# Editing a minibinder against an anti-sigma factor antagonist

The target, an anti-sigma factor antagonist from Micromonosporaceae (possibly one domain of it): MTLTTAVREWQLEVTATARPEGIRLRGEADIFTLPTLEIALEMLVGRANDATVDLRELTFIDVIGLRALARAAIHLRSRGRCLRLSGASRQIRRVLGLLGWAELFEFPC

The starting design, a 64-residue minibinder: SPGEILAGRILVYFFIFAEKAEETKDPEVRKELVDQMKPMQDFLRDFIPEKAYNELSDVIKELE

Modelled complex:
């Protein structure tokens, strides 16, 4: 069956990073890849350290994916920690601002 | 709900198109992008607060 080839364009790859501590997202973060994103974020939040999510290789994220990031930020905040979004595009920041979620994150340069 | 999921994708595409329209030097390309953004905003009317909906109108106005 060739369906695997047809759906490869809905991929999310998650890579652990060390400096800064966190994860890098590559591909698309949306309803189809949400389980992969949520597992990675749960592991990140469970470490209870300040963390960075690197978005420079992310080609698309929908509001479902943004909400998962926002929930992770809230969980880290409850432990006195922050979630940083590195490489957030201008359109991502505008969507987060429109939704009232931008203040949940730090946006390093 | 399926409508809310679609609205979440459309909101992101609205700003993707906005950035392309802001970046292009070709007025015809800008007009085509803005023309596609208008039905995106119309769809979002029932999925976002009025304040947010009006902010989308402001984005379009700056591009026209």
């Amino acid at each position: 069956m060739t369906l695997t080839t047809a759906v490869r364009e809905w991929q999310l790859e998650v890579t652990a990073t060390a400096r800064p501590e966190g994860i890098r997202l590559r591909g698309e973060a949306d309803i189809f890849t949400l389980p992969t994103l949520e597992i990675a974020l749960e592991m990140l939040v469970g470490r209870a350290n300040d963390a960075t999510v690197d978005l420079r290789e992310l080609t698309f994220i929908d509001v479902i994916g943004l909400r998962a990031l926002a929930r992770a930020a809230i969980h880290l905040r409850s432990r006195g920690r922050c979630l940083r979004l590195s490489g957030a595009s201008r359109q991502i920041r505008r969507v987060l601002g429109l939704l009232g979620w931008a203040e949940l994150f730090e946006f390093p340069c | 709900s399926p409508g809310e999921i679609l609205a979440g994708r459309i909101l992101v595409y609205f700003f993707i198109f906005a950035e392309k329209a802001e970046e292009t030097k070709d007025p015809e390309v800008r007009k085509e992008l803005v023309d596609q953004m208008k039905p995106m905003q119309d769809f979002l009317r029932d999925f976002i607060p009025e304040k947010a909906y009006n902010e989308l109108s402001d984005v379009i106005k700056e591009l026209e």

The target's site has a loop portion, Asp30, Ile31 and Phe60 through Asp62, and a helical portion, where hydrophobic Val63, Ile64, Val95, Leu98 and Leu99 are joined by polar Arg90, Gln91 and Arg94. The binder meets it mainly with helix 1, plus a little of helix 3.

All structures and outcomes here come from comparing computed models, and none is measured. Each variant is made from, and judged against, the parent sequence, meaning the best design so far. Changes always refer to binder residues.

## Phe15Leu

Phe15, in helix 1, lies against the target's Gln91, Arg94, Val95 and Leu98. Should we expect Phe15Leu to keep, gain or lose binding?

It is likely to lose a great deal, and the model cannot place the binder with confidence. Leucine is still hydrophobic, but probably cannot cover the surface that the flat ring spans.

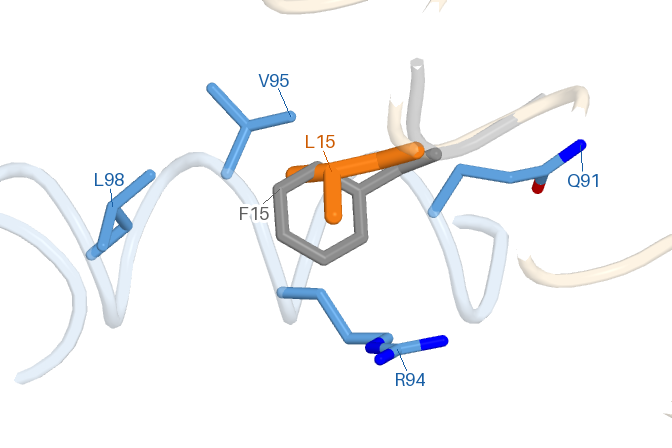
Phe15Leu beside the target's Gln91, Arg94, Val95 and Leu98, with the old side chain gray, the new one orange and target residues blue. Each close-up shows one of several predicted models, with close polar atoms joined by dashes; the description keeps to bonds found in a majority of the models.

## Glu19Lys

Glu19, a turn further along helix 1, only grazes the target's Arg90 and Gln91. Is it true that Glu19Lys would impair recognition?

True, and severely, according to the prediction. Lys19 rests on Gln91, while the binder's Ile16 loses its hold on that residue. A positive charge is probably unwelcome so near the target's Arg90 and Arg94.

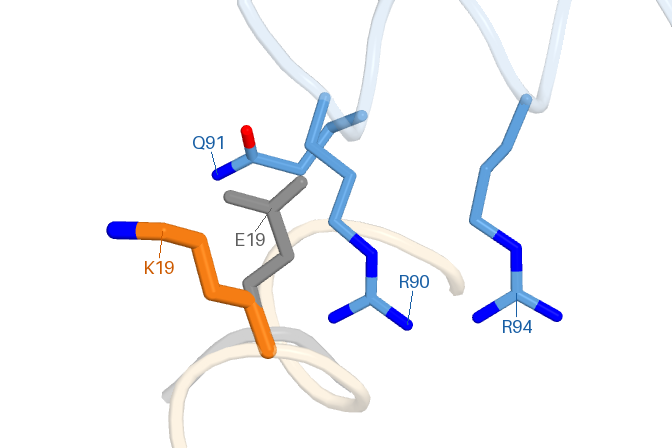
Glu19Lys with the target's Arg90, Gln91 and Arg94.

## Tyr13Lys

Tyr13, in helix 1, leans on the target's Phe60. Does Tyr13Lys make this a weaker binder?

Yes, predicted binding is weaker. Lys13 hardly reaches Phe60, suggesting that a flexible, charged chain is a poor substitute for ring-against-ring packing.

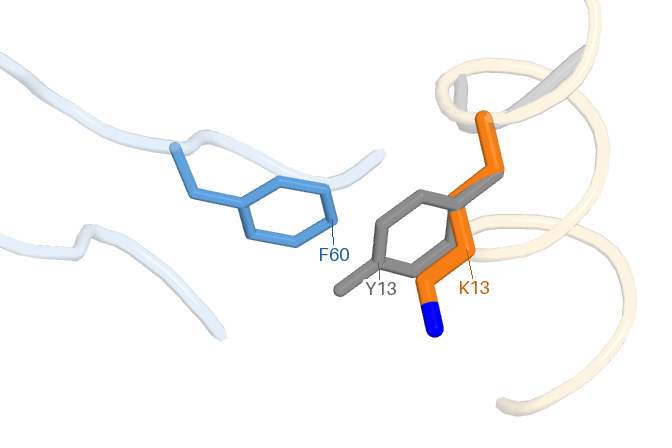
Tyr13Lys with the target's Phe60.

## Arg9Phe

Arg9, in helix 1, forms a salt bridge with the target's Asp30 and lies along Phe60 and Asp62. If Arg9Phe were the only difference, would binding remain the same?

No, it is predicted to fall sharply. Phe9 touches Asp30, Ile31, Phe32, Phe60 and Asp62, and the binder's Leu56 picks up the target's Leu98, but the salt bridge is gone. Broader contact apparently cannot replace a positive charge among these aspartates.

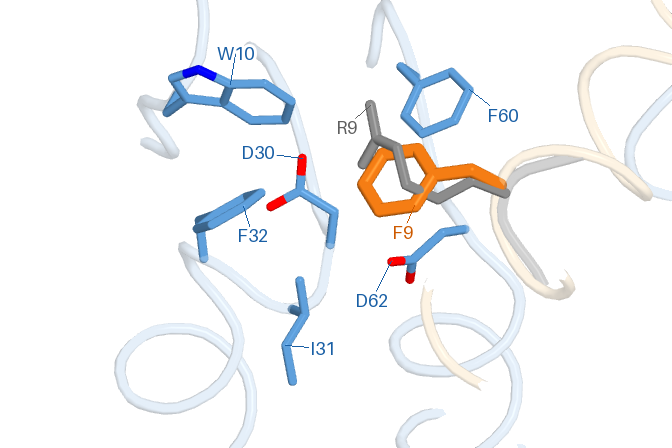
Arg9Phe with the target's Trp10, Asp30, Ile31, Phe32, Phe60 and Asp62.

## Ile5Leu/Phe15Trp/Glu19Asp

In helix 1, Ile5 meets the target's Ile31, Phe15 covers the patch around Val95, and Glu19 brushes Arg90 and Gln91. Does the Ile5Leu/Phe15Trp/Glu19Asp variant lose affinity?

Yes, the predicted loss is large, and no reliable binding position emerges. Tryptophan may be too bulky at 15, but the changes cannot be judged separately.

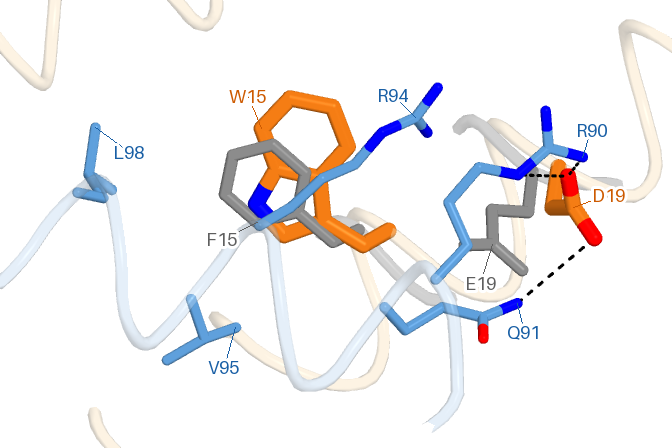
Phe15Trp and Glu19Asp with the target's Arg90, Gln91, Arg94, Val95 and Leu98.

## Glu19Arg

The parent's Glu19 sits just within reach of the target's Arg90 and Gln91. Is the binder worse after Glu19Arg?

Yes, it is expected to bind far worse. Arg19 only skims the same residues, while the binder's Leu11 parts from Val95 and its Ile16 from Gln91. As with lysine, repulsion from the target's arginines is a plausible cause.

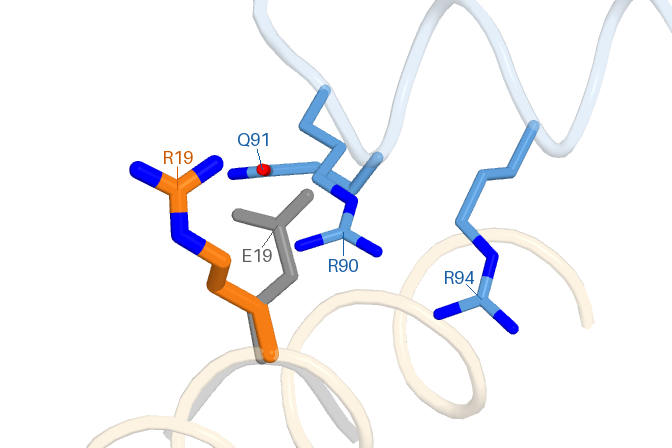
Glu19Arg with the target's Arg90, Gln91 and Arg94.

## Gly8Tyr/Phe15His/Ile16Thr

Along helix 1, Gly8 lightly touches the target's Asp62 and Val63, Phe15 covers the Val95 patch, and Ile16 contacts Phe60 and Gln91. Will Gly8Tyr/Phe15His/Ile16Thr keep, gain or lose binding?

A heavy loss is predicted, with the binder's placement left uncertain. Tyrosine may crowd the target at 8, while histidine and threonine make a hydrophobic face more polar. Any of these could be responsible.

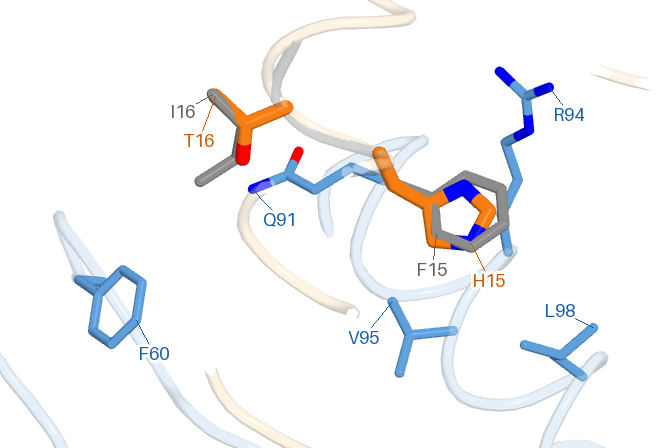
Phe15His and Ile16Thr, laid onto the parent's pose, with the target's Phe60, Gln91, Arg94, Val95 and Leu98.

## Ile16Val/Glu22Asp/Ala52Val

Ile16 contacts the target's Phe60 and Gln91, and Glu22, also in helix 1, forms salt bridges with Arg90 and Arg94. Ala52, in helix 3, meets Leu98. Would Ile16Val/Glu22Asp/Ala52Val impair recognition?

It would, greatly, in the model. Val16 only grazes Gln91, Asp22 retains just a faint touch on Arg90, and the binder's Leu11 leaves Val95, though Val52 still meets Leu98. The shorter side chains at 16 and 22 seem to lack reach, but neither is tested alone.

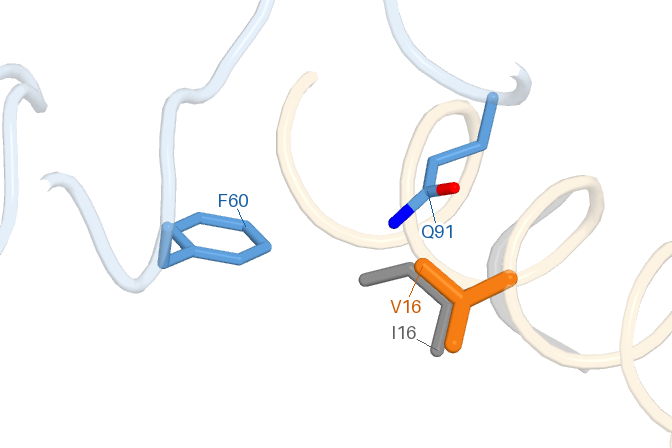
Ile16Val with the target's Phe60 and Gln91.

## Leu11Phe

Leu11, in helix 1, nestles against the target's Val95, Leu98 and Leu99. Does Leu11Phe weaken binding?

Yes, the computed weakening is large. Phe11 keeps those neighbors and adds Val63, but the binder's Ala52 comes away from Leu98. The bigger ring may prop the surfaces apart.

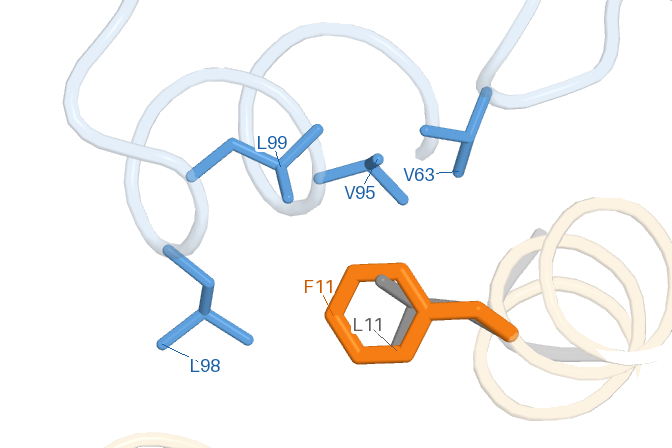
Leu11Phe with the target's Val63, Val95, Leu98 and Leu99.

## Glu19Asn

Glu19 still makes only glancing contact with the target's Arg90 and Gln91. With Glu19Asn as the sole difference, would binding stay the same?

No, it is predicted to increase. Asn19 hydrogen-bonds to Arg90 and Arg94 and sits against Arg90. Its short, neutral amide seems better placed to meet these arginines than the longer glutamate, despite glutamate's complementary charge. This variant becomes the parent sequence.

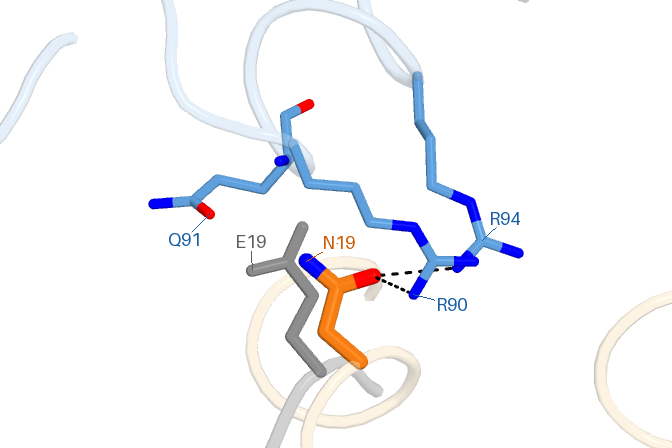
Glu19Asn with the target's Arg90, Gln91 and Arg94.

## Lys51Glu/Glu55Lys/Val59Ile

In helix 3, Lys51 has no lasting target contact, Glu55 rests on the target's Leu98, and Val59 brushes Arg94. Does Lys51Glu/Glu55Lys/Val59Ile cost affinity?

Yes, predicted affinity drops. The new residues make the same contacts as the old, but the parent's backbone hydrogen bond between binder Gly8 and target Val63 disappears. The local contacts do not explain that distant effect.

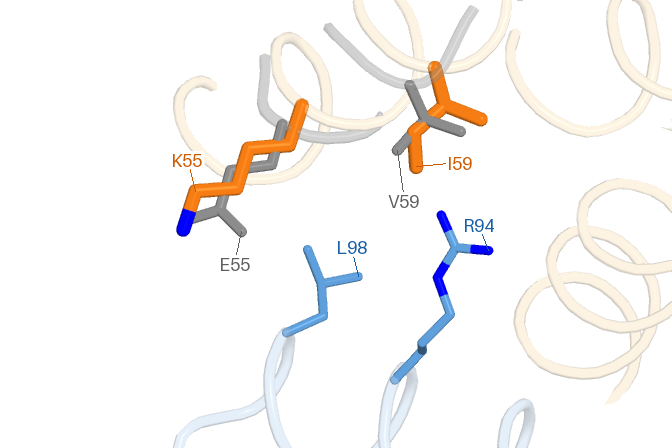
Glu55Lys and Val59Ile with the target's Arg94 and Leu98.

## Arg9Ile/Phe15Leu/Ala52Gly

Arg9 pairs with the target's Asp30, Phe15 covers the Val95 patch, and Ala52 touches Leu98. Does Arg9Ile/Phe15Leu/Ala52Gly bind worse than the parent?

Yes, far worse in the prediction, which settles on no dependable arrangement. Phe15Leu was already damaging alone, and isoleucine cannot form the salt bridge. The effect of Ala52Gly remains unknown.

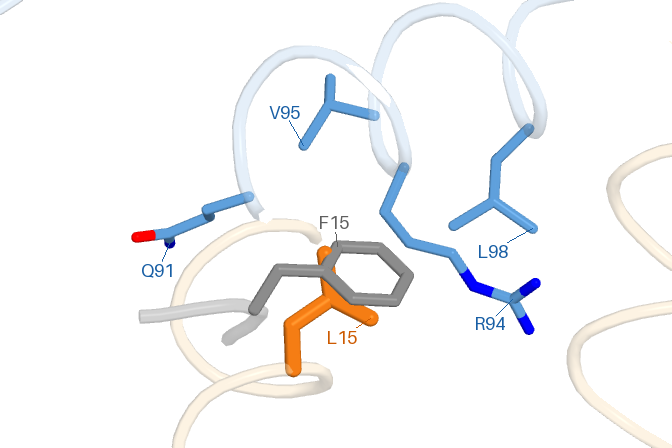
Phe15Leu with the target's Gln91, Arg94, Val95 and Leu98.

## Leu11Ala/Phe15Leu/Ile16Phe

In this parent, Leu11 contacts the target's Val63, Val95 and Leu98, Phe15 lies over the adjoining surface, and Ile16 meets Gln91. Is Leu11Ala/Phe15Leu/Ile16Phe expected to keep, gain or lose binding?

It is likely to lose a lot, and its position on the target is unresolved. Shrinking 11 and 15 probably hollows out the hydrophobic contact, and a ring at 16 does not rescue it.

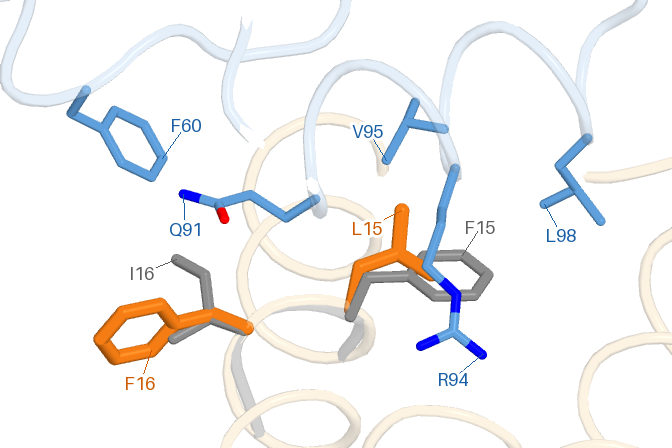
Ile16Phe and Phe15Leu, laid onto the parent's pose, with the target's Phe60, Gln91, Arg94, Val95 and Leu98.

## Arg9Pro

Arg9 reaches past the target's Phe60 and Asp62 to pair with Asp30. True or false: would Arg9Pro impair recognition?

True, the modelled impairment is severe. Pro9 touches only Asp62, the binder's Gly8 loses its hydrogen bond to Val63, and its Leu11 leaves Val95. Besides removing the charge, proline may distort helix 1, since it lacks a backbone NH.

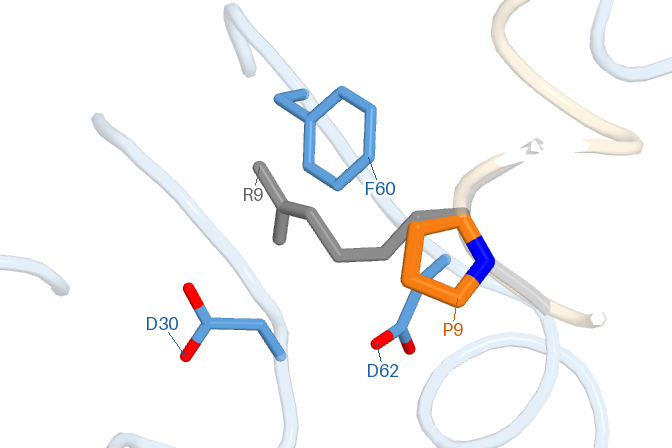
Arg9Pro with the target's Asp30, Phe60 and Asp62.

## Glu23Asp/Gln41His/Val59Ile

Neither Glu23 in helix 1 nor Gln41 in helix 2 touches the target steadily, while Val59 in helix 3 skims its Arg94. Does Glu23Asp/Gln41His/Val59Ile make a weaker binder?

No, a stronger one is predicted. Asp23 forms a salt bridge with Arg90, His41 makes no lasting contact, and Ile59 still only skims Arg94. The new bridge is a plausible explanation, though no variant isolates it. All three changes join the parent sequence.

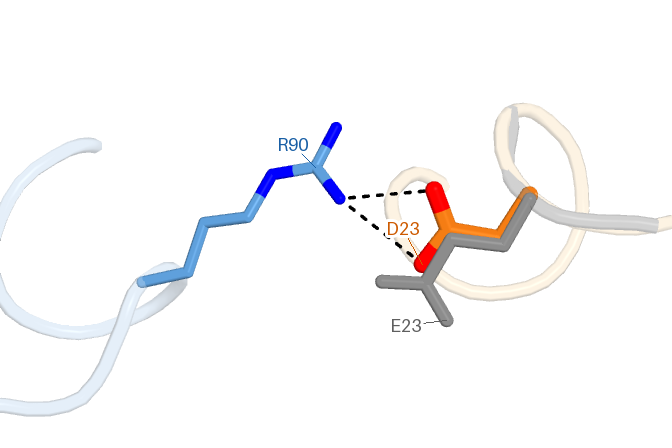
Glu23Asp with the target's Arg90.

## Arg9Lys/Leu11Arg/Leu56Gln

Arg9 bridges to the target's Asp30, Leu11 sits among Val63, Val95 and Leu98, and Leu56 in helix 3 also meets Leu98. Would binding remain the same with Arg9Lys/Leu11Arg/Leu56Gln?

No, it is expected to drop steeply, with no trustworthy placement of the binder. Putting charged and polar groups against hydrophobic residues is a likely problem, so this says little about whether lysine could serve at 9.

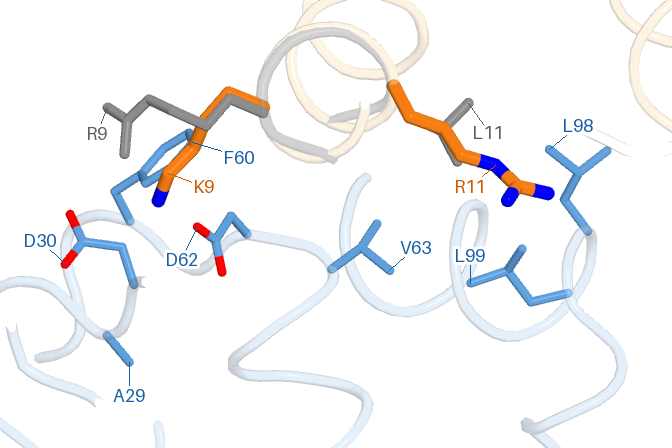
Arg9Lys and Leu11Arg, laid onto the parent's pose, with the target's Ala29, Asp30, Phe60, Asp62, Val63, Leu98 and Leu99.

## Asn19Gln

Asn19 hydrogen-bonds to the target's Arg90 and Arg94. Does the Asn19Gln variant lose affinity?

Yes, a loss is predicted. Gln19 lies against Arg90 without those hydrogen bonds. The binder's Asp23 also loses its bridge to Arg90, and its Gly8 and Leu11 both let go of Val63. An extra methylene probably carries the amide out of position, consistent with the equally long glutamate trailing asparagine.

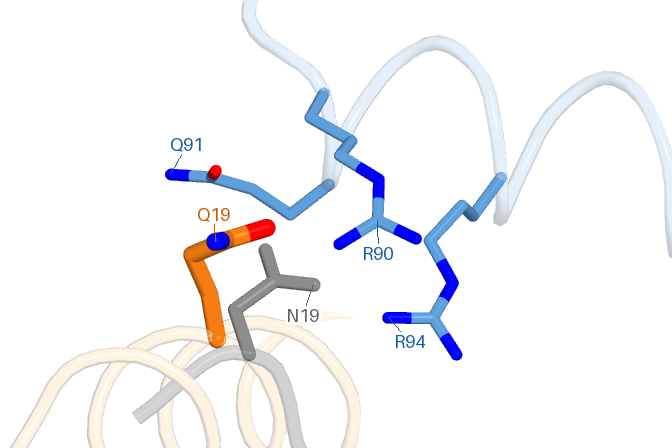
Asn19Gln with the target's Arg90, Gln91 and Arg94.

## What this target wants

The best design carries Glu19Asn/Glu23Asp/Gln41His/Val59Ile. It is predicted to bind better than the start, and its interface is modelled with confidence.

Its sequence: SPGEILAGRILVYFFIFANKAEDTKDPEVRKELVDQMKPMHDFLRDFIPEKAYNELSDIIKELE

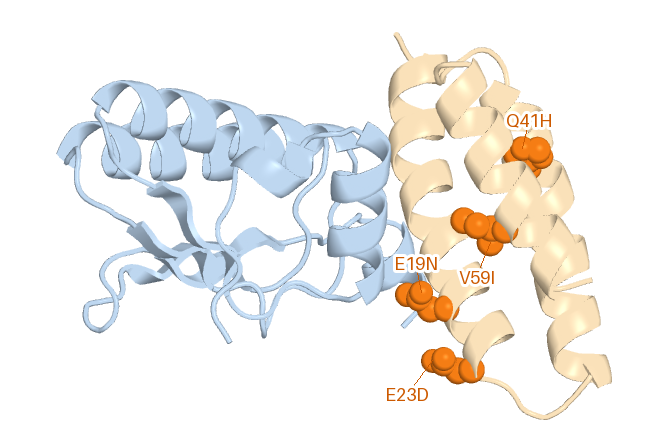
The final complex, with the target pale blue, the binder pale orange and side chains that differ from the start as orange spheres.

The predictions favor a binder whose helix 1 matches the site's changing chemistry. At the loop end, they favor Arg9 to pair with the target's Asp30 and an aromatic Tyr13 against Phe60. In the middle, they favor closely fitted hydrophobic residues, Leu11 and Phe15, over the target's Val95 and Leu98. At the far end, they favor a short, neutral Asn19 to hydrogen-bond with Arg90 and Arg94, accompanied by acidic Glu22 and Asp23, though those two are only changed in combinations.

Other binder positions contribute contacts without being tested singly. Ile5 meets the target's Ile31 and Ile64, Gly8 bonds through its backbone to Val63, and Val12 and Ile16 border Phe60. From helix 3, Ala52, Glu55 and Leu56 surround Leu98.

The predictions argue against a positive charge or a longer amide at 19, phenylalanine or proline at 9, extra bulk at 11, and giving up the rings at 13 and 15. Touching more of the target is not enough: the favored side chains match their neighbors in charge, size and reach.